Single edits to a minibinder against a putative glycosyltransferase

The target was a putative glycosyltransferase from Thermotogales.

Target sequence: MAYVELINAEKALKIGLPALVRITMVKELEGEYKSNVVDIDLARRILFLSIPSYKGRFIPIPKGVRMTVNLFDRSSIYEFDTVSLGVIKRDNIYVIPVPFPETVRKTERRKFVRIPLYLEGRFYLSDEADAESYAFTTRNISAGGMLMVTKKYLKMGDIIYVDLKLDNELSLNKQKSKIVRQDEQTDEGFMYGVQFLDVPPSLEKALVKFIFQKEIKMKAVK

Starting binder sequence: MSYKELVENARFIRERYKDSKNYKNAIRLIEGMIDQAEEILEEAKELHEEGEEDYSEEIKLLKELIDDLIARRNELKEQLEEEVAEAERRAARQ

A model of the two together, with the target as the first chain:
């Protein structure tokens, strides 16, 4: 589960941010649509969005349609609920004005794609040669971390060292890592979000390539 | 909204920030327009390849728009770099 914070909207809203408009309450318009922040009127608390698009088509959102707006900054996602005020032409530009609240929900943006992948590995509580190892399996993996299941109890913030073979040419070897999330226990053990630490650029690139190639192969089978 | 209206919207947005000193906002907005236009271009190419309708004019307009937007983004990035360098030179003389 990502960390959620409430922040002042004025700190989150910037002209040009990519936006995602989600509609769930109107069947004919249900979906997620790409947009951008064209302009902001802070005094009236109005955000002006470009006309949303989906698969090359513009989706004008009628007045009164409720929506959830996600704005994507470099490292953060800002989310709020709002309503379309309809399509208008403002300074010769077609836009959709939407009111915005005083505070918005902030979450950390994921830097790396995660894929479902079920691998077996071992981890250690230290990098010493004689350290005891513990078994784990993955539920997903990215270039920056993994979701793992293990019978070993761990605490938030614990440092572990991960051995994981990804393929014949790519392995993690005592990769320094941190427990950053604890999920519900499963029948197979405790479930933890794990962040890889101090990943060298060459390893990061190899992980990104591996994840991309695995994602393609998984889509091709289905 | 037609492809011509898309091109007109983008041109007016480009003109609105033509002389803007808020380079970061302008760059961010233009990069968003590039991304949107590239997605629409890819869809137009797919429809054209399917052969039911001729999308040659739309593809041409979108390619021209994207080239114009990229050129403007690069100009703004250069202007931002010059403003930063000038500010650093000014501070060094203090």

All structures and binding effects here were predicted by computer, and none was measured.

With R28L, on its second helix, the binder was predicted to engage the target less well than the starting design, which served as the baseline. Neither could be placed on the target with confidence, so there were no reliable contacts to explain why trading a positive charge for a hydrophobic side chain hurt.

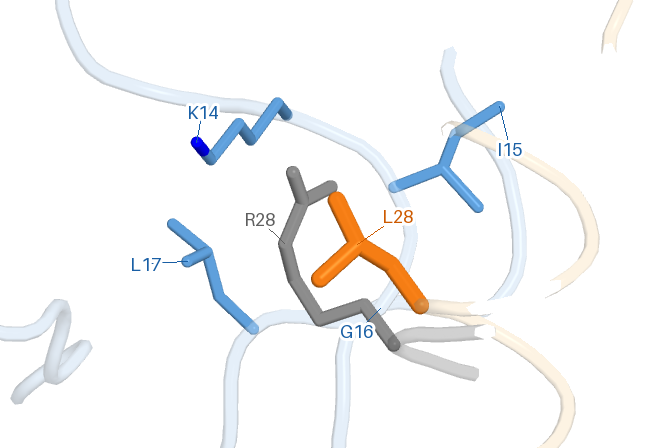
R28L is shown with target K14, I15, G16 and L17, with the old side chain in gray, the new one in orange and target residues in blue. The close-ups each come from a single predicted structure, whose polar contacts are dashed; the text counts only contacts that most of the models share.

G32D yielded a binder expected to grip the target less firmly than the baseline. The edit put a short acidic side chain on helix 2 where there had been none. The binding mode remained uncertain, as did the cause of the loss, and glycine stayed.

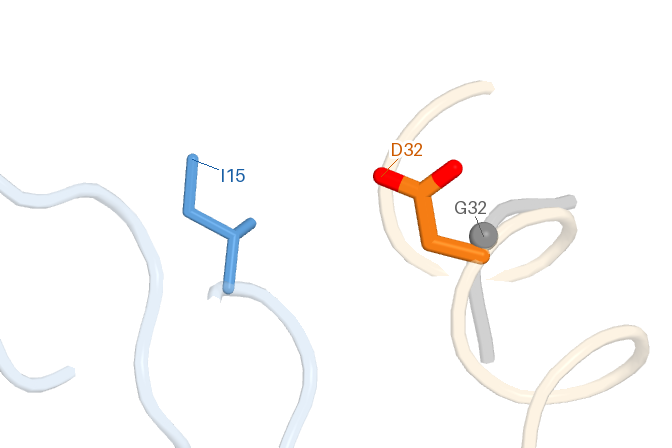
G32D is shown with target I15.

The computed outcome for R28V, relative to the baseline, was a loss. Valine branches close to the backbone and suits a helix less well than arginine, but helix-friendly leucine had also lost here. The likelier common factor was the removal of arginine, although no trustworthy complex was available to confirm that.

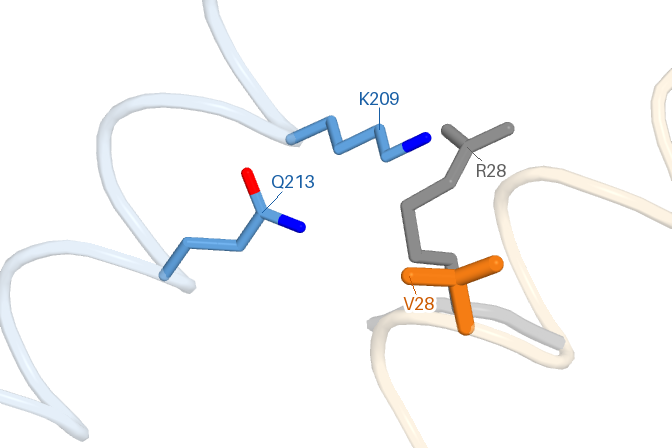
R28V is shown with target K209 and Q213.

For R16N, the predicted call was reduced binding. A long, positive side chain on helix 1 became a short, neutral amide. The binder still had no well-defined position, so the loss could not be traced to a contact, and the edit was dropped.

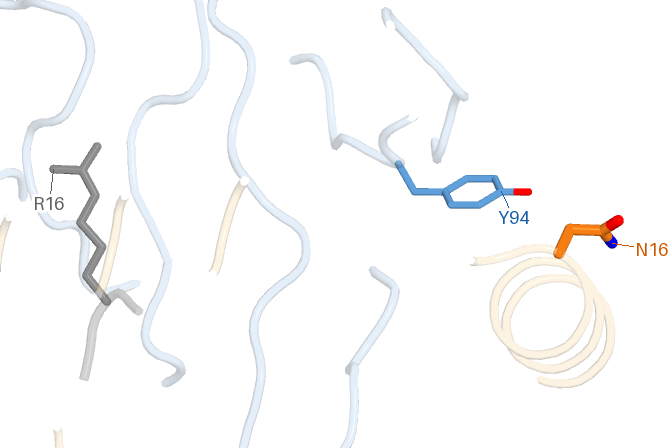
R16N is shown with target Y94.

As for F12K, modelled binding suffered. This variant exchanged an aromatic ring on helix 1 for a flexible, charged side chain. Losing hydrophobic surface may have mattered, but neither version docked convincingly enough to tell.

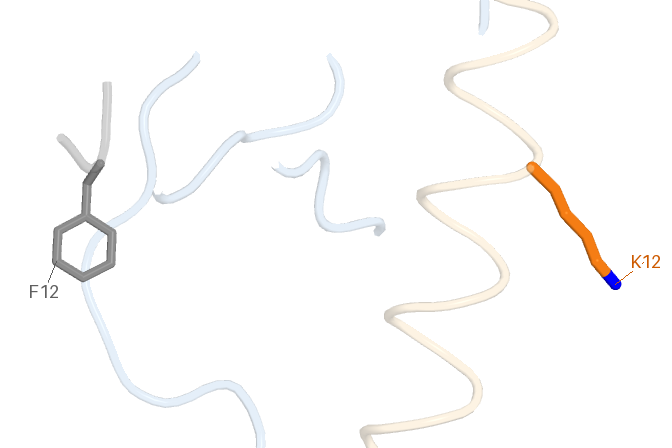
F12K is shown, with no target residue near enough to draw.

When the binder took on R28T, its predicted engagement was impaired, again without a dependable placement. A small polar residue had now joined two hydrophobic ones in falling short of arginine, suggesting that its length or charge was useful. The starting design remained the baseline.

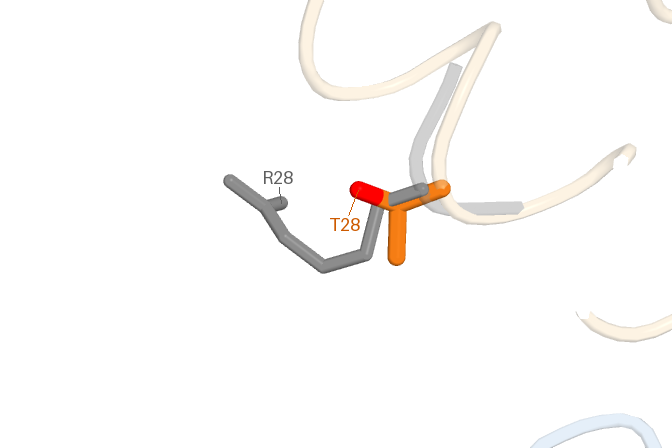
R28T is shown, with no target residue within drawing range.

I40A gave a binder predicted to grip the target far more firmly than the baseline. With isoleucine the placement had been uncertain, whereas now the complex was well defined, with binder A40 on helix 2 resting against G56 in a target loop. Glycine has no side chain, so a partner can come right up to its backbone. Isoleucine was plausibly too bulky for that approach, and alanine's preference for helices may also have helped. I40A was carried forward.

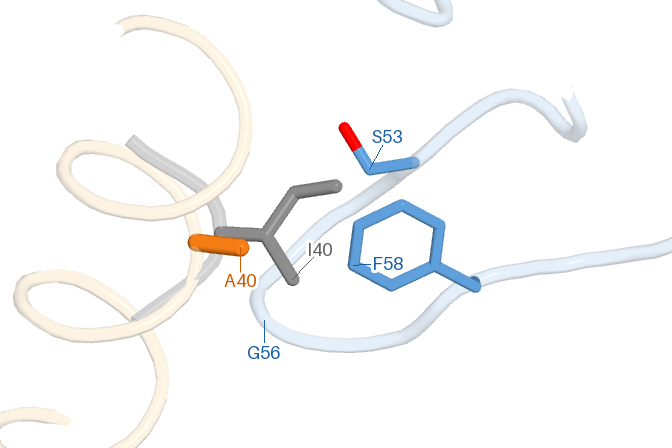
I40A is shown with target S53, G56 and F58.

Against this new baseline, the predicted outcome for E58L was a large loss. Binder E58, on helix 3, had lain against target R57 and formed a salt bridge with it. Leucine could offer packing but no charge, and the variant no longer had a reliable binding mode. The lost charge pairing was the likely cause, and glutamate stayed.

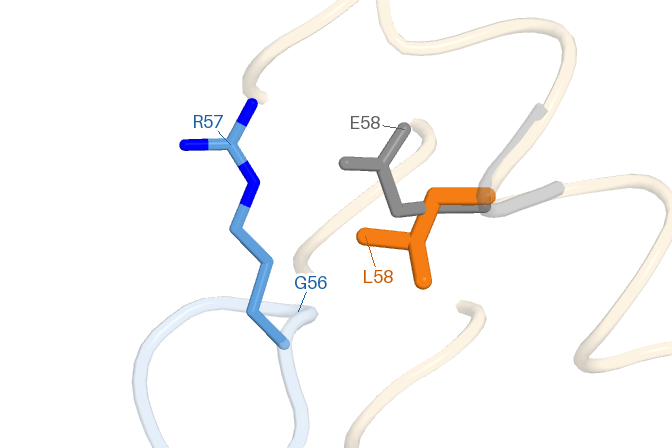
E58L is shown with target G56 and R57.

The computed call on Q36G was sharply reduced binding. From helix 2, binder Q36 had hydrogen bonded to the backbone of target K34 and I51, as well as to target N36 and S53, while packing against target K34, S53 and F58. Glycine removed the side chain and probably loosened the helix too. The variant could not be docked with any certainty and was set aside.

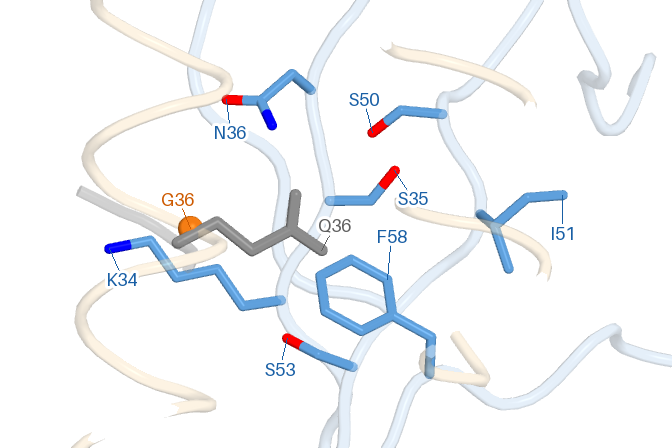
Q36G is shown with target K34, N36, I51, S53 and F58 among the residues drawn.

In the case of E39D, predicted binding improved. Binder E39, on helix 2, had touched target F212, whereas the shorter aspartate formed a salt bridge with K34 on a target strand. Binder D35 also gained a salt bridge to that lysine, and binder Q36 added a hydrogen bond to target S50. In exchange, binder L6 lost its packing with target I51, binder Q36 its packing with target S53, and binder E43 its hydrogen bond to the backbone of target K55. Acids one helical turn apart, sharing a lysine, apparently outweighed those losses. E39D joined I40A in the baseline.

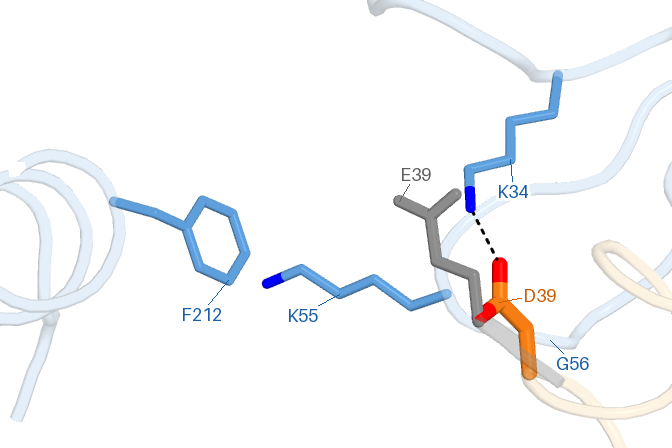
E39D is shown with target K34, K55, G56 and F212.

Once the binder carried D39N, its engagement was expected to be severely impaired. Asparagine is nearly the same size and shape as aspartate, but it is neutral and could not keep the salt bridge to target K34. The binder's placement became uncertain. So large an effect from so similar a residue pointed to the charge as the important feature, and aspartate was kept.

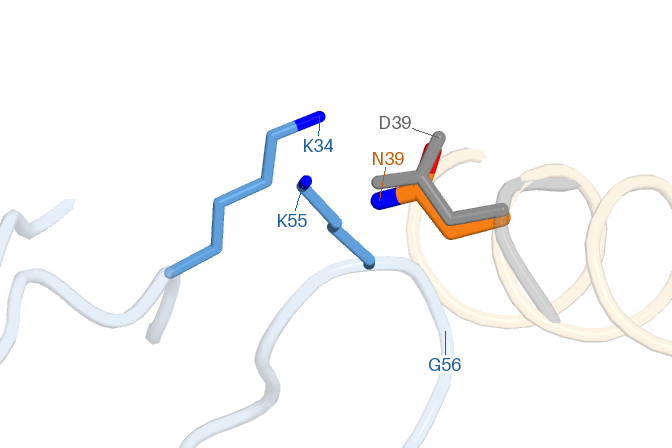
D39N is shown with target K34, K55 and G56.

N25Y produced a binder modelled to hold the target far less firmly than the baseline. Binder N25, early in helix 2, had packed against target I15, and tyrosine kept that contact while also reaching target K14. The contacts therefore did not explain the loss. The ring may have been awkward to fit beside this target loop, but in any case touching more of the target was no advantage, and asparagine stayed.

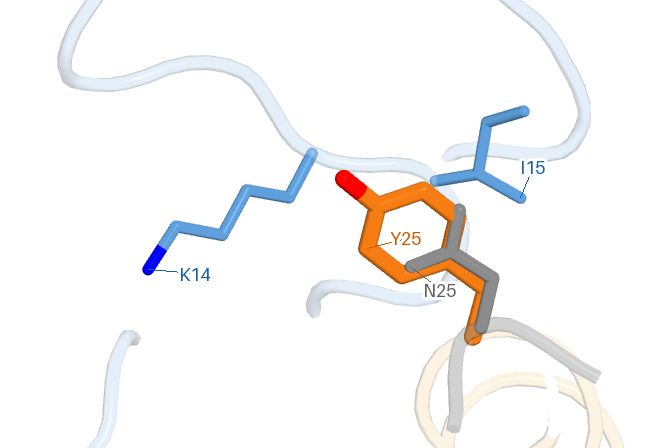
N25Y is shown with target K14 and I15.

For N9I, the computed result against the baseline was a heavy loss. Binder N9, on helix 1, had both packed against target Y94 and hydrogen bonded to its backbone. An isoleucine side chain cannot make that bond, and the variant had no convincing placement. This target strand seemed to need a polar partner for its backbone, despite the aromatic ring beside it. The edit was dropped.

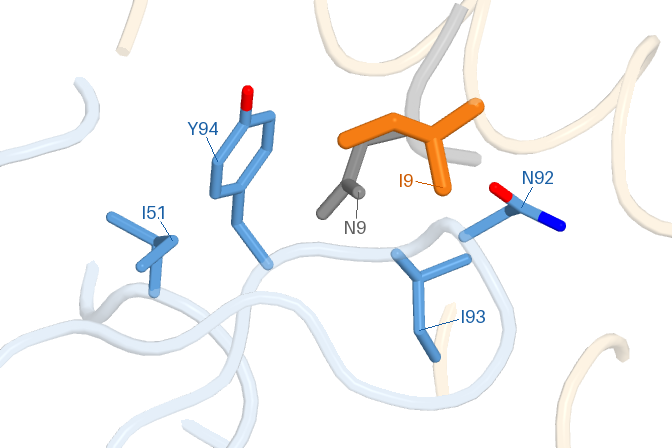
N9I is shown with target I51, N92, I93 and Y94.

On Q36S, the prediction was greatly reduced binding. In the baseline, binder Q36 hydrogen bonded to target N36, S50 and S53 and to the backbone of target K34 and I51, and it lay against target F58. Serine only grazed target N36 and F58. Together with the glycine variant, this suggested that the position needed glutamine's reach and its amide, which can both donate and accept hydrogen bonds. Glutamine was retained.

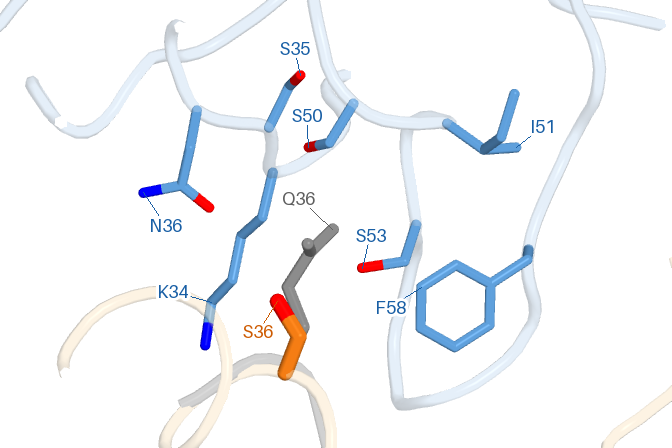
Q36S is shown with target K34, S35, N36, S50, I51, S53 and F58.

As for L6I, modelled binding improved. Both leucine and isoleucine at this helix 1 position packed against target F58. The only new contact elsewhere brought binder R28 near target K14, a meeting of like charges that would not be expected to help. Isoleucine's different branching may have fitted the ring better, but the contacts did not account for the gain. L6I was added to the baseline.

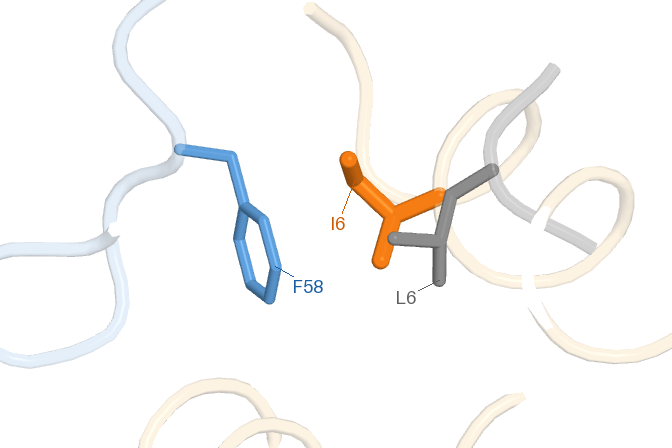
L6I is shown with target F58.

With E43Q, the binder's predicted engagement was badly impaired. Binder E43, on helix 2, had packed against target G56 and R57 and formed a salt bridge with the arginine. Glutamine instead lay against target K55 and hydrogen bonded to the backbone of target K55 and G56. Elsewhere, binder Y3 gained contacts with target G56 and F58, and binder E5 with target Y94, while binder I13 lost target I93 and binder R28 moved away from target L17 and K14. Removing the charge appeared to shift the wider interface, and the new contacts did not compensate. The edit was not kept.

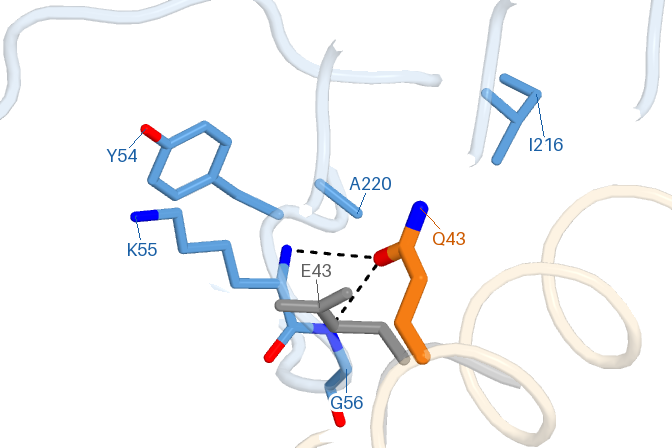
E43Q is shown with target Y54, K55, G56, I216 and A220.

The best design overall carried L6I/E39D/I40A. It was predicted to bind far better than the start, and its interface was modelled with confidence.

Final binder sequence: MSYKEIVENARFIRERYKDSKNYKNAIRLIEGMIDQAEDALEEAKELHEEGEEDYSEEIKLLKELIDDLIARRNELKEQLEEEVAEAERRAARQ

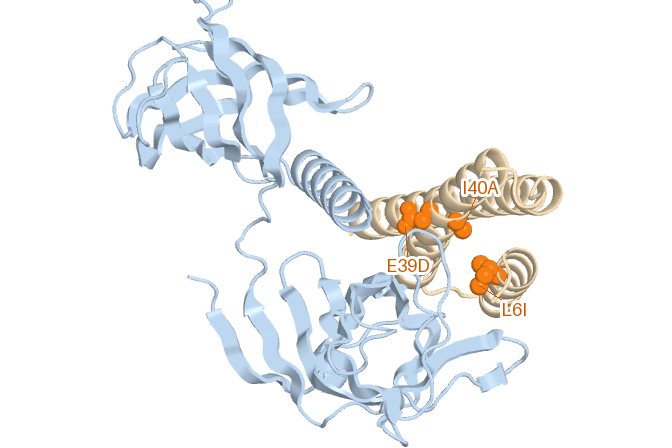
The whole final complex is shown with the target in pale blue, the binder in pale orange and the side chains that differ from the start as orange spheres.

For this target, the predictions favored a binder whose second helix could sit close to the target loop around G56. That meant a small alanine at binder position 40 and, one turn away, a glutamine at 36 long enough to hydrogen bond with both strand and loop. They also favored acids facing the target's positive charges: aspartate at binder position 39, alongside binder D35, for target K34, and glutamate at binder position 43 for target R57. Glutamate at binder position 58 was also much preferred to leucine when tested, although it was not among the final contacts.

On helix 1, the predictions favored isoleucine at binder position 6 against target F58 and asparagine at 9 for the backbone of target Y94. In the final model, binder F12 touched target N92, binder R16 formed a salt bridge with target D39, and binder R28 hydrogen bonded to the backbone of target I15, which may be why replacing them hurt. Binder I13, Y17 and L29 contacted the target patch around I15, V38 and I93, but were never varied.

The things to avoid, by these predictions, were bulk at binder positions 40 and 25, a shortened side chain at 36, an aspartate at 32, a hydrophobic replacement at 9 or 28, and loss of the negative charge at 39, 43 or 58. At 39 and 43, even an amide of matching shape was a poor substitute for the acid.